# Side-chain preferences of a minibinder against an Asgard Roadblock/LC7 protein

An arginine projecting from a loop was the most distinctive residue of the site examined on the target, a Roadblock/LC7 domain-containing protein from the Asgard group. Beside it lay a helical surface with a largely nonpolar centre and charged residues at either end.

The target sequence was: MSEGRSDRLTRVLEELFKRGNGRFQSAVVTNERGLIVTKMIRGDHPDESLAAMTALLSDASVRVNSNLELGNPESAIVRSSTAQLAVKEFPVRKKPFRIGLVVKEKKTRWWRRGLTPEKIEESLSEAAESVREILESK

The starting minibinder, 94 residues long, was: SDLDRKPKNDKEAISMAKDILKQLAKSKDPDVRKLAKKALSLLEKLAKKDIDAALAMVAEHWLGLFRAAIKDGDSDDDIASLLRQMIAALKAVQ

Folding the sequences together gives this model.
Amino acid sequence: MSEGRSDRLTRVLEELFKRGNGRFQSAVVTNERGLIVTKMIRGDHPDESLAAMTALLSDASVRVNSNLELGNPESAIVRSSTAQLAVKEFPVRKKPFRIGLVVKEKKTRWWRRGLTPEKIEESLSEAAESVREILESK
Amino acid sequence: SDLDRKPKNDKEAISMAKDILKQLAKSKDPDVRKLAKKALSLLEKLAKKDIDAALAMVAEHWLGLFRAAIKDGDSDDDIASLLRQMIAALKAVQ
Repeated sequence: MSEGRSDRLTRVLEELFKRGNGRFQSAVVTNERGLIVTKMIRGDHPDESLAAMTALLSDASVRVNSNLELGNPESAIVRSSTAQLAVKEFPVRKKPFRIGLVVKEKKTRWWRRGLTPEKIEESLSEAAESVREILESK
Repeated sequence: SDLDRKPKNDKEAISMAKDILKQLAKSKDPDVRKLAKKALSLLEKLAKKDIDAALAMVAEHWLGLFRAAIKDGDSDDDIASLLRQMIAALKAVQ
């Protein structure tokens, strides 16, 4: 079945959410101009609010790492009692795109913990690579 | 105006962001006008209380995006989207 670019980008976020096993609440991908390329919103936050928070967290992580000479950040995660916001910046044709992802902190049984930063980063990296491949292809 | 000049400090970043929002508030598009006026009002209110690093970061980030949007002639819908993002950011740092 033939599939357009928009449908392929939506599928990337569908696969991302499958990896989250119900924990991923919302995601946005923004281009170098801050405009939303694709999104999947299951929570109460508007897509443009998530895009703005993604930009702020990305900027803050760059500023912190620059001031402390820690190099370019690969990702940033802020955890609260109810949620995590994770962001990743990645190049598409040498221009900075960003993914912002909201992860629920579910009240789980004592033997289950929330997703580790490593698992969240792995999921973001796979989604970012898929987005880059789609947008850099014909 | 000088769409390439970087602000020298936090105070100038906020001043330059106010100026570009005043420009956008004169747009022929009614949504851009309304949203630019709202963003400008929030920025002015927050800057009167105290200029901190978070407010300056918001101002500088969206200043850059608006400058690029104007330079490249982005659509009114795209500019409105960026304005809604800035408003959300301003509310977050208030």

All structures were computer models, and every effect on binding was predicted from them rather than measured.

In the starting model, binder helix 3 ran from target D59 and R63, past L56, to the loop arginine, R33. Binder helix 4 lay against target G34, L35 and the helical stretch from E48 to L56. Each mutant was made from the current lead, the best design up to that point, and its replacements were kept only if predicted binding improved.

## The helical face and its flanks

The first mutant carried D78→E/A88→G/A89→E, at helix 4 positions that had rested against target L35, S49 and L56, respectively. So altered, the binder was predicted to bind far less readily, and no reliable pose emerged. A glutamate beside nonpolar target L56 may have been costly to bury, and glycine may have loosened the helix.

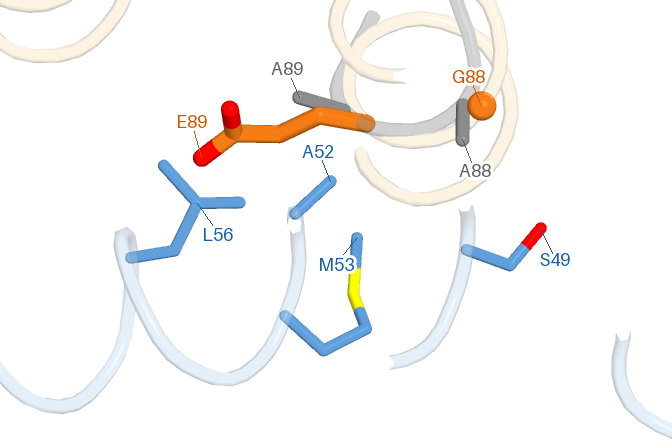
A89→E/A88→G laid onto the earlier design's pose near target S49, A52, M53 and L56, with old side chains in gray, new ones in orange and target residues in blue. Throughout, dashed lines are the polar contacts of just the one model drawn; only those that persist from model to model count as bonds in the text.

In M57→L/L65→E/D72→K, the original methionine had touched target L56, D59, A60 and R63, while binder L65 and D72 had met target R33, the latter through a salt bridge. Predicted affinity fell sharply relative to the current lead, and the binder could not be placed with confidence. One plausible cause was that lysine turned the attraction to target R33 into repulsion.

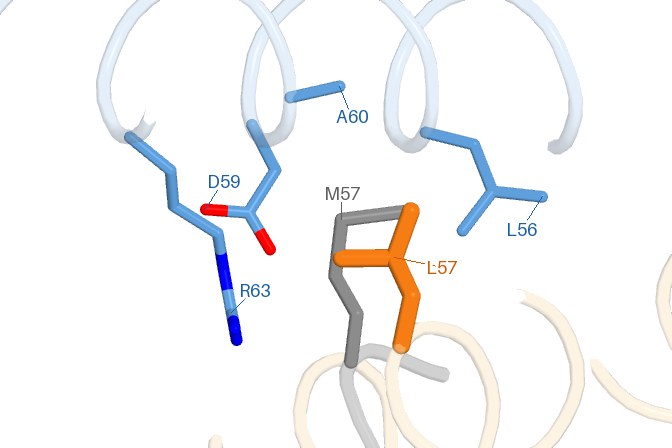
M57→L beside target L56, D59, A60 and R63.

M57→E/H61→Y/A88→V changed the same methionine, a histidine that touched target A55 and hydrogen-bonded to D59, and the alanine on target S49. Modelled engagement with the target faded. Binder E57 formed a salt bridge with target R63, Y61 hydrogen-bonded to target R98, and V88 reached target A52. These gains were perhaps outweighed by the glutamate's closeness to the like charge of target D59, and by the loss of packing on target L56 from binder positions 57 and 89.

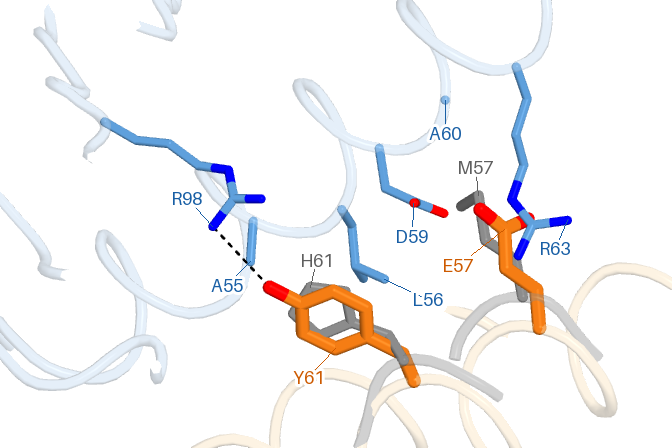
M57→E/H61→Y among target A55, L56, D59, R63 and R98.

V58→M/H61→S/D74→Q replaced a valine on target L56, the histidine bonded to target D59, and a loop aspartate paired with target R33. Scoring suggested much poorer binding, with no dependable pose. Weakening polar anchors in separate parts of the site could explain this, although the individual effects were unresolved.

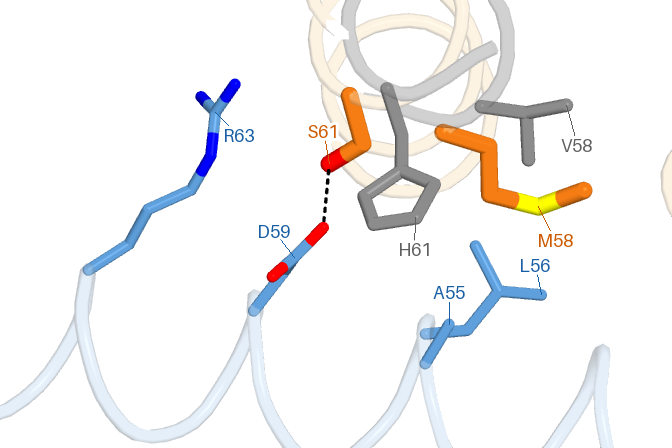
H61→S/V58→M near target A55, L56, D59 and R63.

E60→L/L65→F/A68→G altered a glutamate salt-bridged to target R63 and residues lying against target R33. The combination seemed about neutral for predicted binding and was not retained. Binder F65 extended its contacts to target G34 and A55, but L60 and G68 only grazed their partners, and binder H61 lost its hydrogen bond to target D59. Gains and losses may have cancelled.

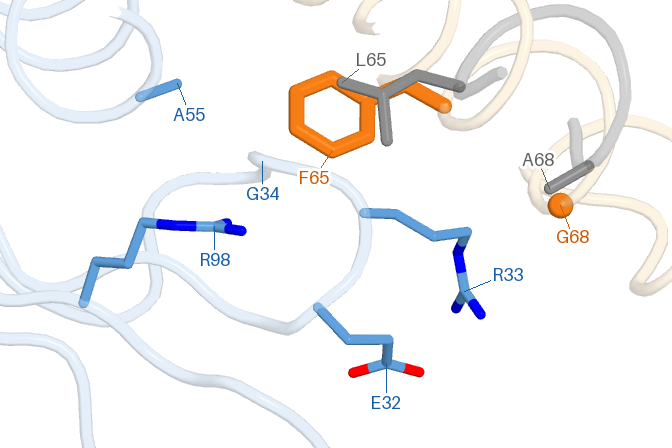
L65→F/A68→G near target R33, G34 and A55.

L55→V/M57→A/Q85→R involved a leucine without steady target contact, the methionine on target L56 and its neighbours, and a glutamine that hydrogen-bonded to the target G34 backbone while touching E48, A51 and A52. The resulting binder was expected to bind much less readily, and its placement was uncertain. Alanine presumably gave up packing, and arginine may have fitted poorly into the glutamine's space.

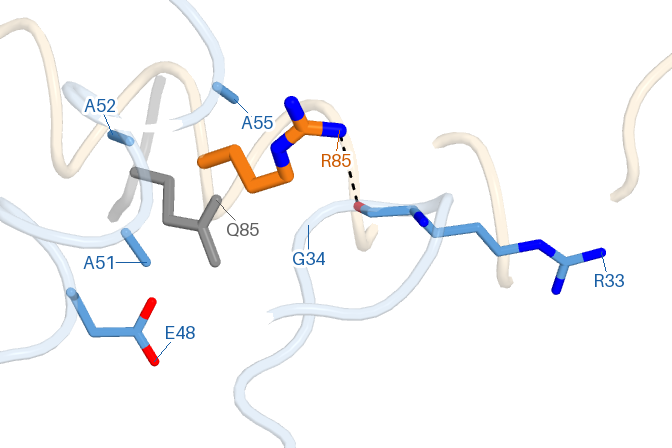
Q85→R among target G34, E48, A51 and A52.

L65→A/A88→L/A89→G changed residues that had contacted target R33, S49 and L56, respectively. Computed affinity rose, and this mutant became the current lead. Binder L88 lay against both E48 and S49 of the target, whereas A65 and G89 made only glancing contacts and binder L82 left target G34. Smaller side chains may have let the helices settle more comfortably, but the contacts gave no clear explanation.

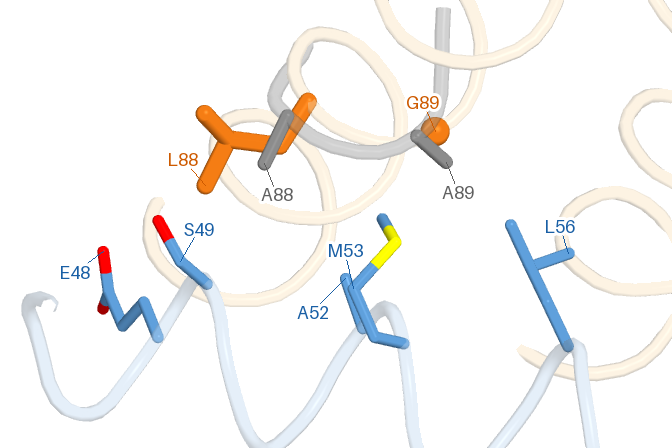
A88→L/A89→G facing target E48, S49, M53 and L56.

## The arginine loop

A68→G was then tested alone, at an alanine that by now only brushed target R33. Modelled engagement intensified, and the replacement joined the current lead. The backbone of binder G68 hydrogen-bonded to target R33, suggesting that removing the methyl group let the arginine approach the main chain. The same glycine had made no such bond in the mutant containing F65, so the benefit probably depended on its surroundings.

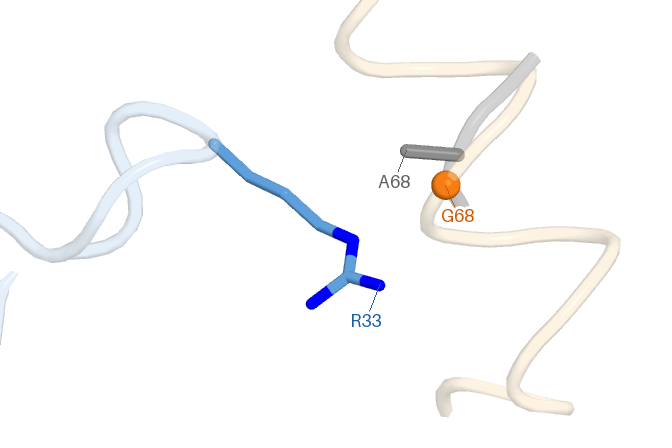
A68→G beside target R33.

## Helix 4 and the surface around target E48

R84→Y replaced an arginine that lay against target E48 and formed a salt bridge with it. Scoring pointed to poorer binding. Tyrosine preserved the packing without the charge pair, and the hydrogen bond to target E48 passed from binder S81 to Q85. The lost electrostatic attraction was the likeliest cause.

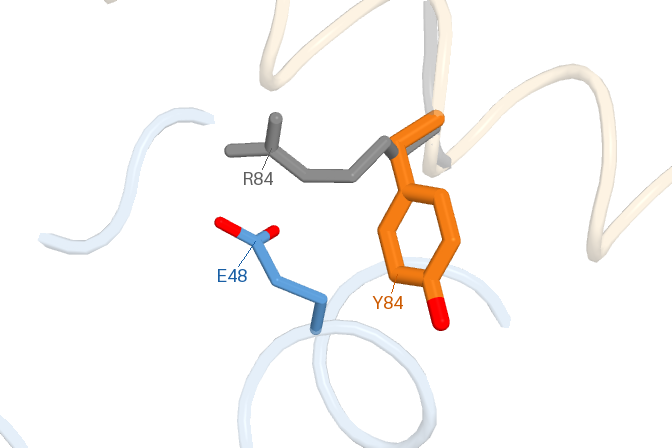
R84→Y beside target E48.

G89→W put a large aromatic side chain where glycine had scarcely reached target M53 and L56. In the current lead, this appeared unfavorable to predicted binding. Tryptophan contacted target A52, A55, L56 and D59 and hydrogen-bonded to the A52 backbone, yet binder M57 and V58 both lost their hold on target L56. The ring seemed to win its contacts by displacing packing that was already useful.

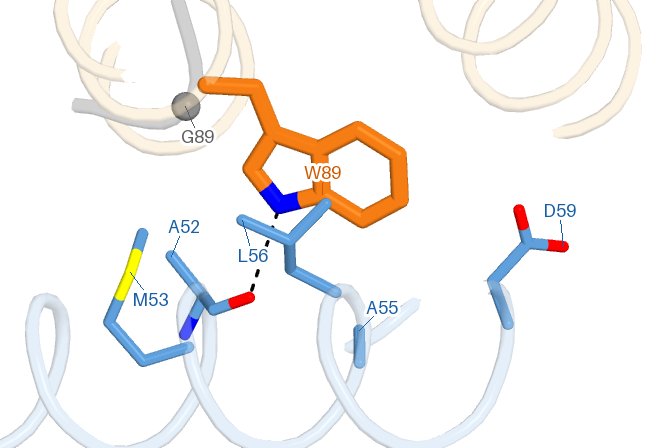
G89→W among target A52, M53, A55, L56 and D59.

E60→Y/S81→W/G89→I changed the glutamate paired with target R63, a serine hydrogen-bonded to target E48, and the same glycine. With these replacements, the binder was predicted to associate far less readily and had no well-defined pose. Added bulk at binder positions 81 and 89 may have held helix 4 away from the target.

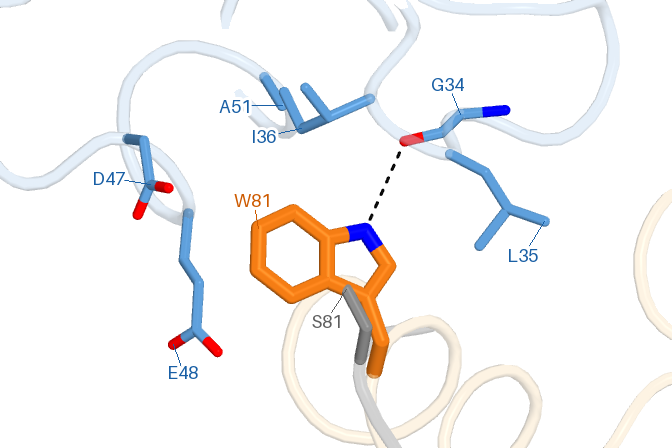
S81→W near target L35, I36, D47 and E48.

In A56→I/L82→A/Q85→V, the alanine had lacked a steady partner, the leucine had rested on target R33 and L35, and the glutamine had bonded to the target G34 backbone. Expected affinity dropped steeply, leaving no trustworthy pose. Valine cannot make a side-chain hydrogen bond and alanine covers less surface than leucine, so the grip on the target loop probably suffered.

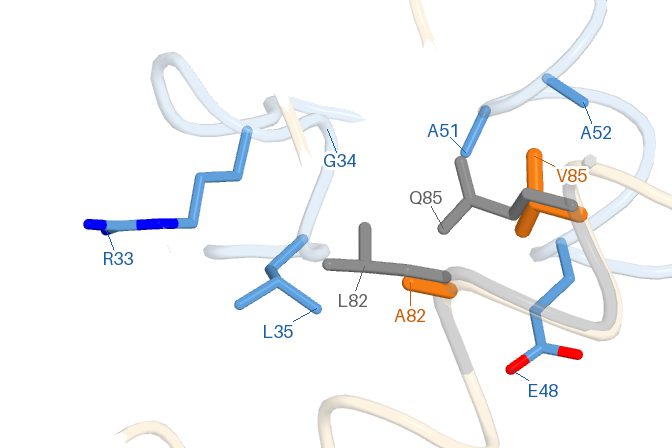
Q85→V/L82→A laid onto the earlier design's pose near target R33, G34, L35 and E48.

S81→D/L88→A/A92→P altered the serine bonded to target E48, the leucine on target E48 and S49, and an alanine on target M53. Modelled engagement weakened greatly, and the arrangement of the complex was unresolved. Aspartate may have repelled target E48, while proline could have distorted the end of helix 4.

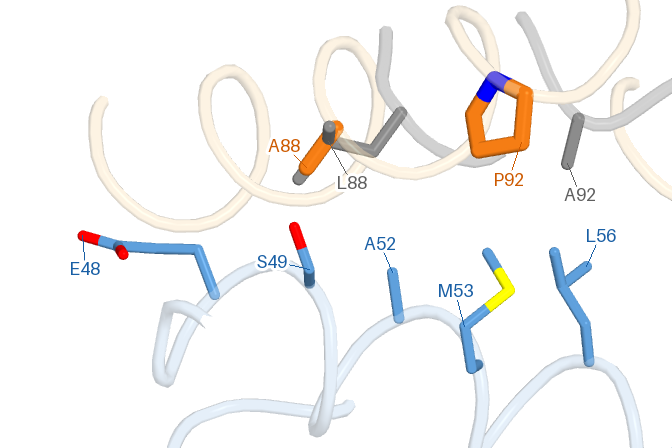
L88→A/A92→P facing target E48, S49 and M53.

## The span between target D59 and E48

I14→V/H61→R/L88→A combined a helix 1 position without steady target contact, the histidine on target A55 and D59, and the leucine on target E48 and S49. Scoring suggested much better binding, and all three replacements entered the current lead. Binder R61 formed a salt bridge with target D59 and lay along A55 and L56, despite approaching the like charge of target R98. Binder A88 touched target S49, and V14 stayed out of the interface. The new charge pair was the most plausible source of the gain, although it was not tested alone.

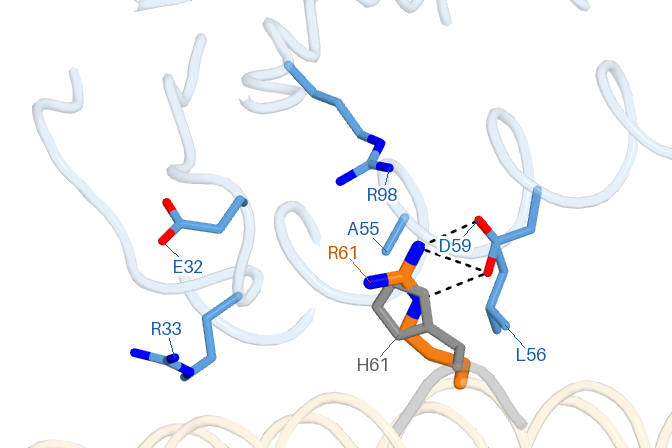
H61→R among target A55, L56, D59 and R98.

A88→L returned leucine to the position where alanine touched target S49. This seemed inconsequential for predicted binding, so alanine stayed. Leucine regained contact with target E48 as binder Q85 lost it. Position 88 apparently accepted either residue, which argued against its having driven either earlier improvement in which it changed.

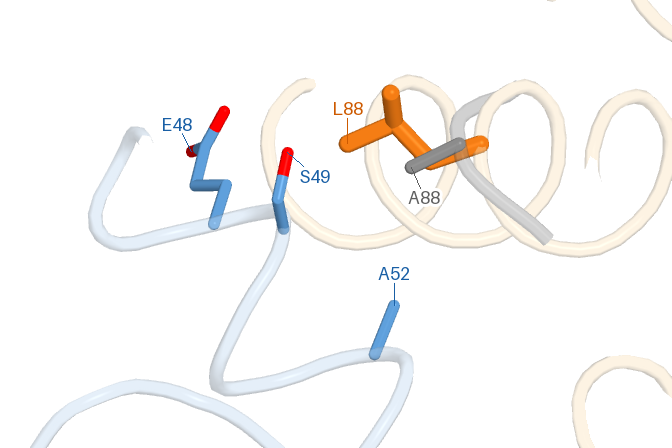
A88→L near target E48, S49 and A52.

M57→Q/R61→H/D78→E changed the methionine on target L56, A60 and R63, the arginine paired with target D59, and the aspartate on target L35. Predicted affinity fell far below that of the current lead. Binder Q57 retained only target R63, H61 offered target D59 a hydrogen bond in place of the salt bridge, and E78 still touched target L35. The loss of nonpolar packing and charge pairing along helix 3 was the probable explanation.

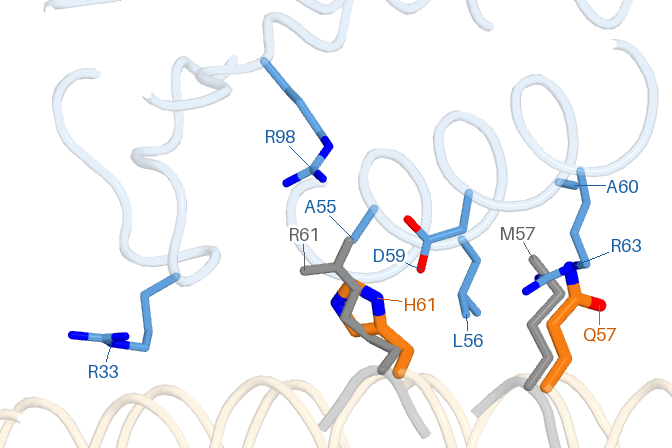
R61→H/M57→Q near target A55, L56, D59, A60 and R63.

## The target loop and the edges of the site

Q85→H replaced the glutamine that bonded to the target G34 backbone and touched target E48 and A52. Engagement was predicted to fade. Histidine kept the backbone bond but exchanged target A52 for I36 and A51, while binder S81 lost its bond to target E48 and binder A88 left target S49. The rigid ring may have shifted helix 4 enough to disturb its neighbours.

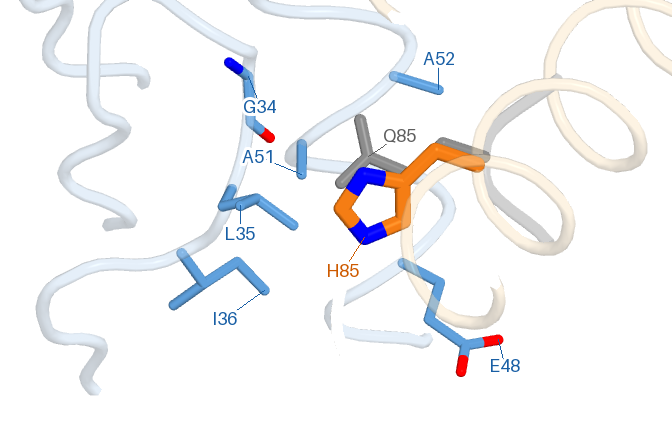
Q85→H among target G34, I36, E48, A51 and A52.

In A69→M/D72→S/A92→T, the original residues had respectively grazed target R33, formed a salt bridge with it, and touched target M53. Scoring indicated poorer binding. Binder M69 and T92 made much the same contacts as their predecessors, while S72 hydrogen-bonded to target R33. A neutral hydroxyl was probably a weaker partner for the arginine than a carboxylate.

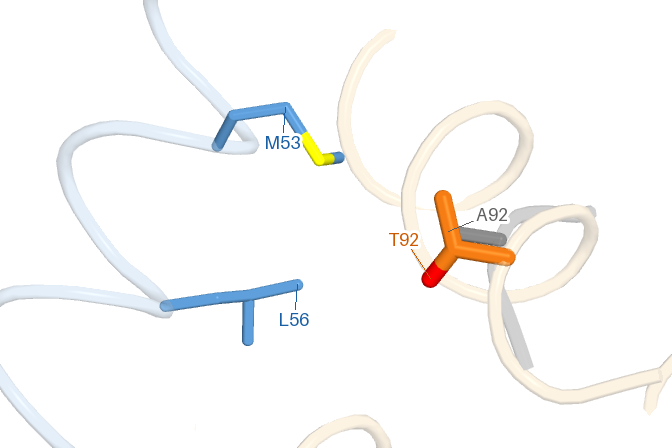
A92→T beside target M53 and L56.

D72→N/D78→N/L82→F altered the aspartate paired with target R33, the aspartate on target L35, and the leucine touching both. The combination appeared strongly unfavorable to predicted binding. Both asparagines stayed beside their partners and binder F82 added target G34, but the salt bridge from position 72 disappeared and binder R61 lost contact with target L56. Removing negative charge near target R33 may have cost more than the aromatic ring could repay.

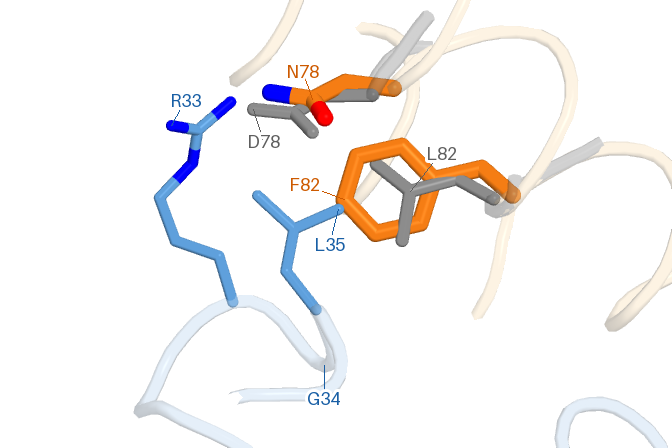
L82→F/D78→N against target R33, G34 and L35.

## The interface as a whole

The best design was the lead established by I14→V/H61→R/L88→A. It differed from the start by I14→V/H61→R/L65→A/A68→G/A89→G, had a confidently modelled interface, and was predicted to bind far better.

Its sequence was: SDLDRKPKNDKEAVSMAKDILKQLAKSKDPDVRKLAKKALSLLEKLAKKDIDAALAMVAERWLGAFRGAIKDGDSDDDIASLLRQMIAGLKAVQ

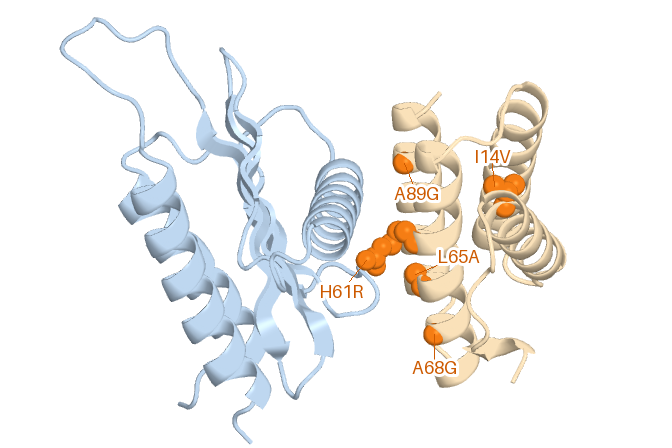
The whole final complex, with the target in pale blue, the binder in pale orange and side chains that differ from the start as orange spheres.

The predictions favored a binder that met the target's charged landmarks with opposite charges: arginine at binder position 61 for target D59, arginine at 84 for target E48, and aspartates at 72 and 74 for target R33. Between these, binder M57, V58 and W62 supplied nonpolar cover for target L56, while binder L82 lay on the target loop. Hydrogen bonds from binder Q85 to the target G34 backbone and from binder S81 to target E48 secured helix 4 in the models.

Small residues were favored where the chains came close, with glycine at binder position 68, alongside alanine at 65, and glycine at 89. Position 88 tolerated alanine or leucine. Single replacements argued against tyrosine at 84, histidine at 85 and tryptophan at 89. Combined replacements argued, less specifically, against neutralizing or reversing the charges facing target R33, giving up methionine at 57, placing bulk or negative charge at 81, and introducing proline into helix 4. Extra contacts brought no predicted benefit when they displaced the packing on target L56.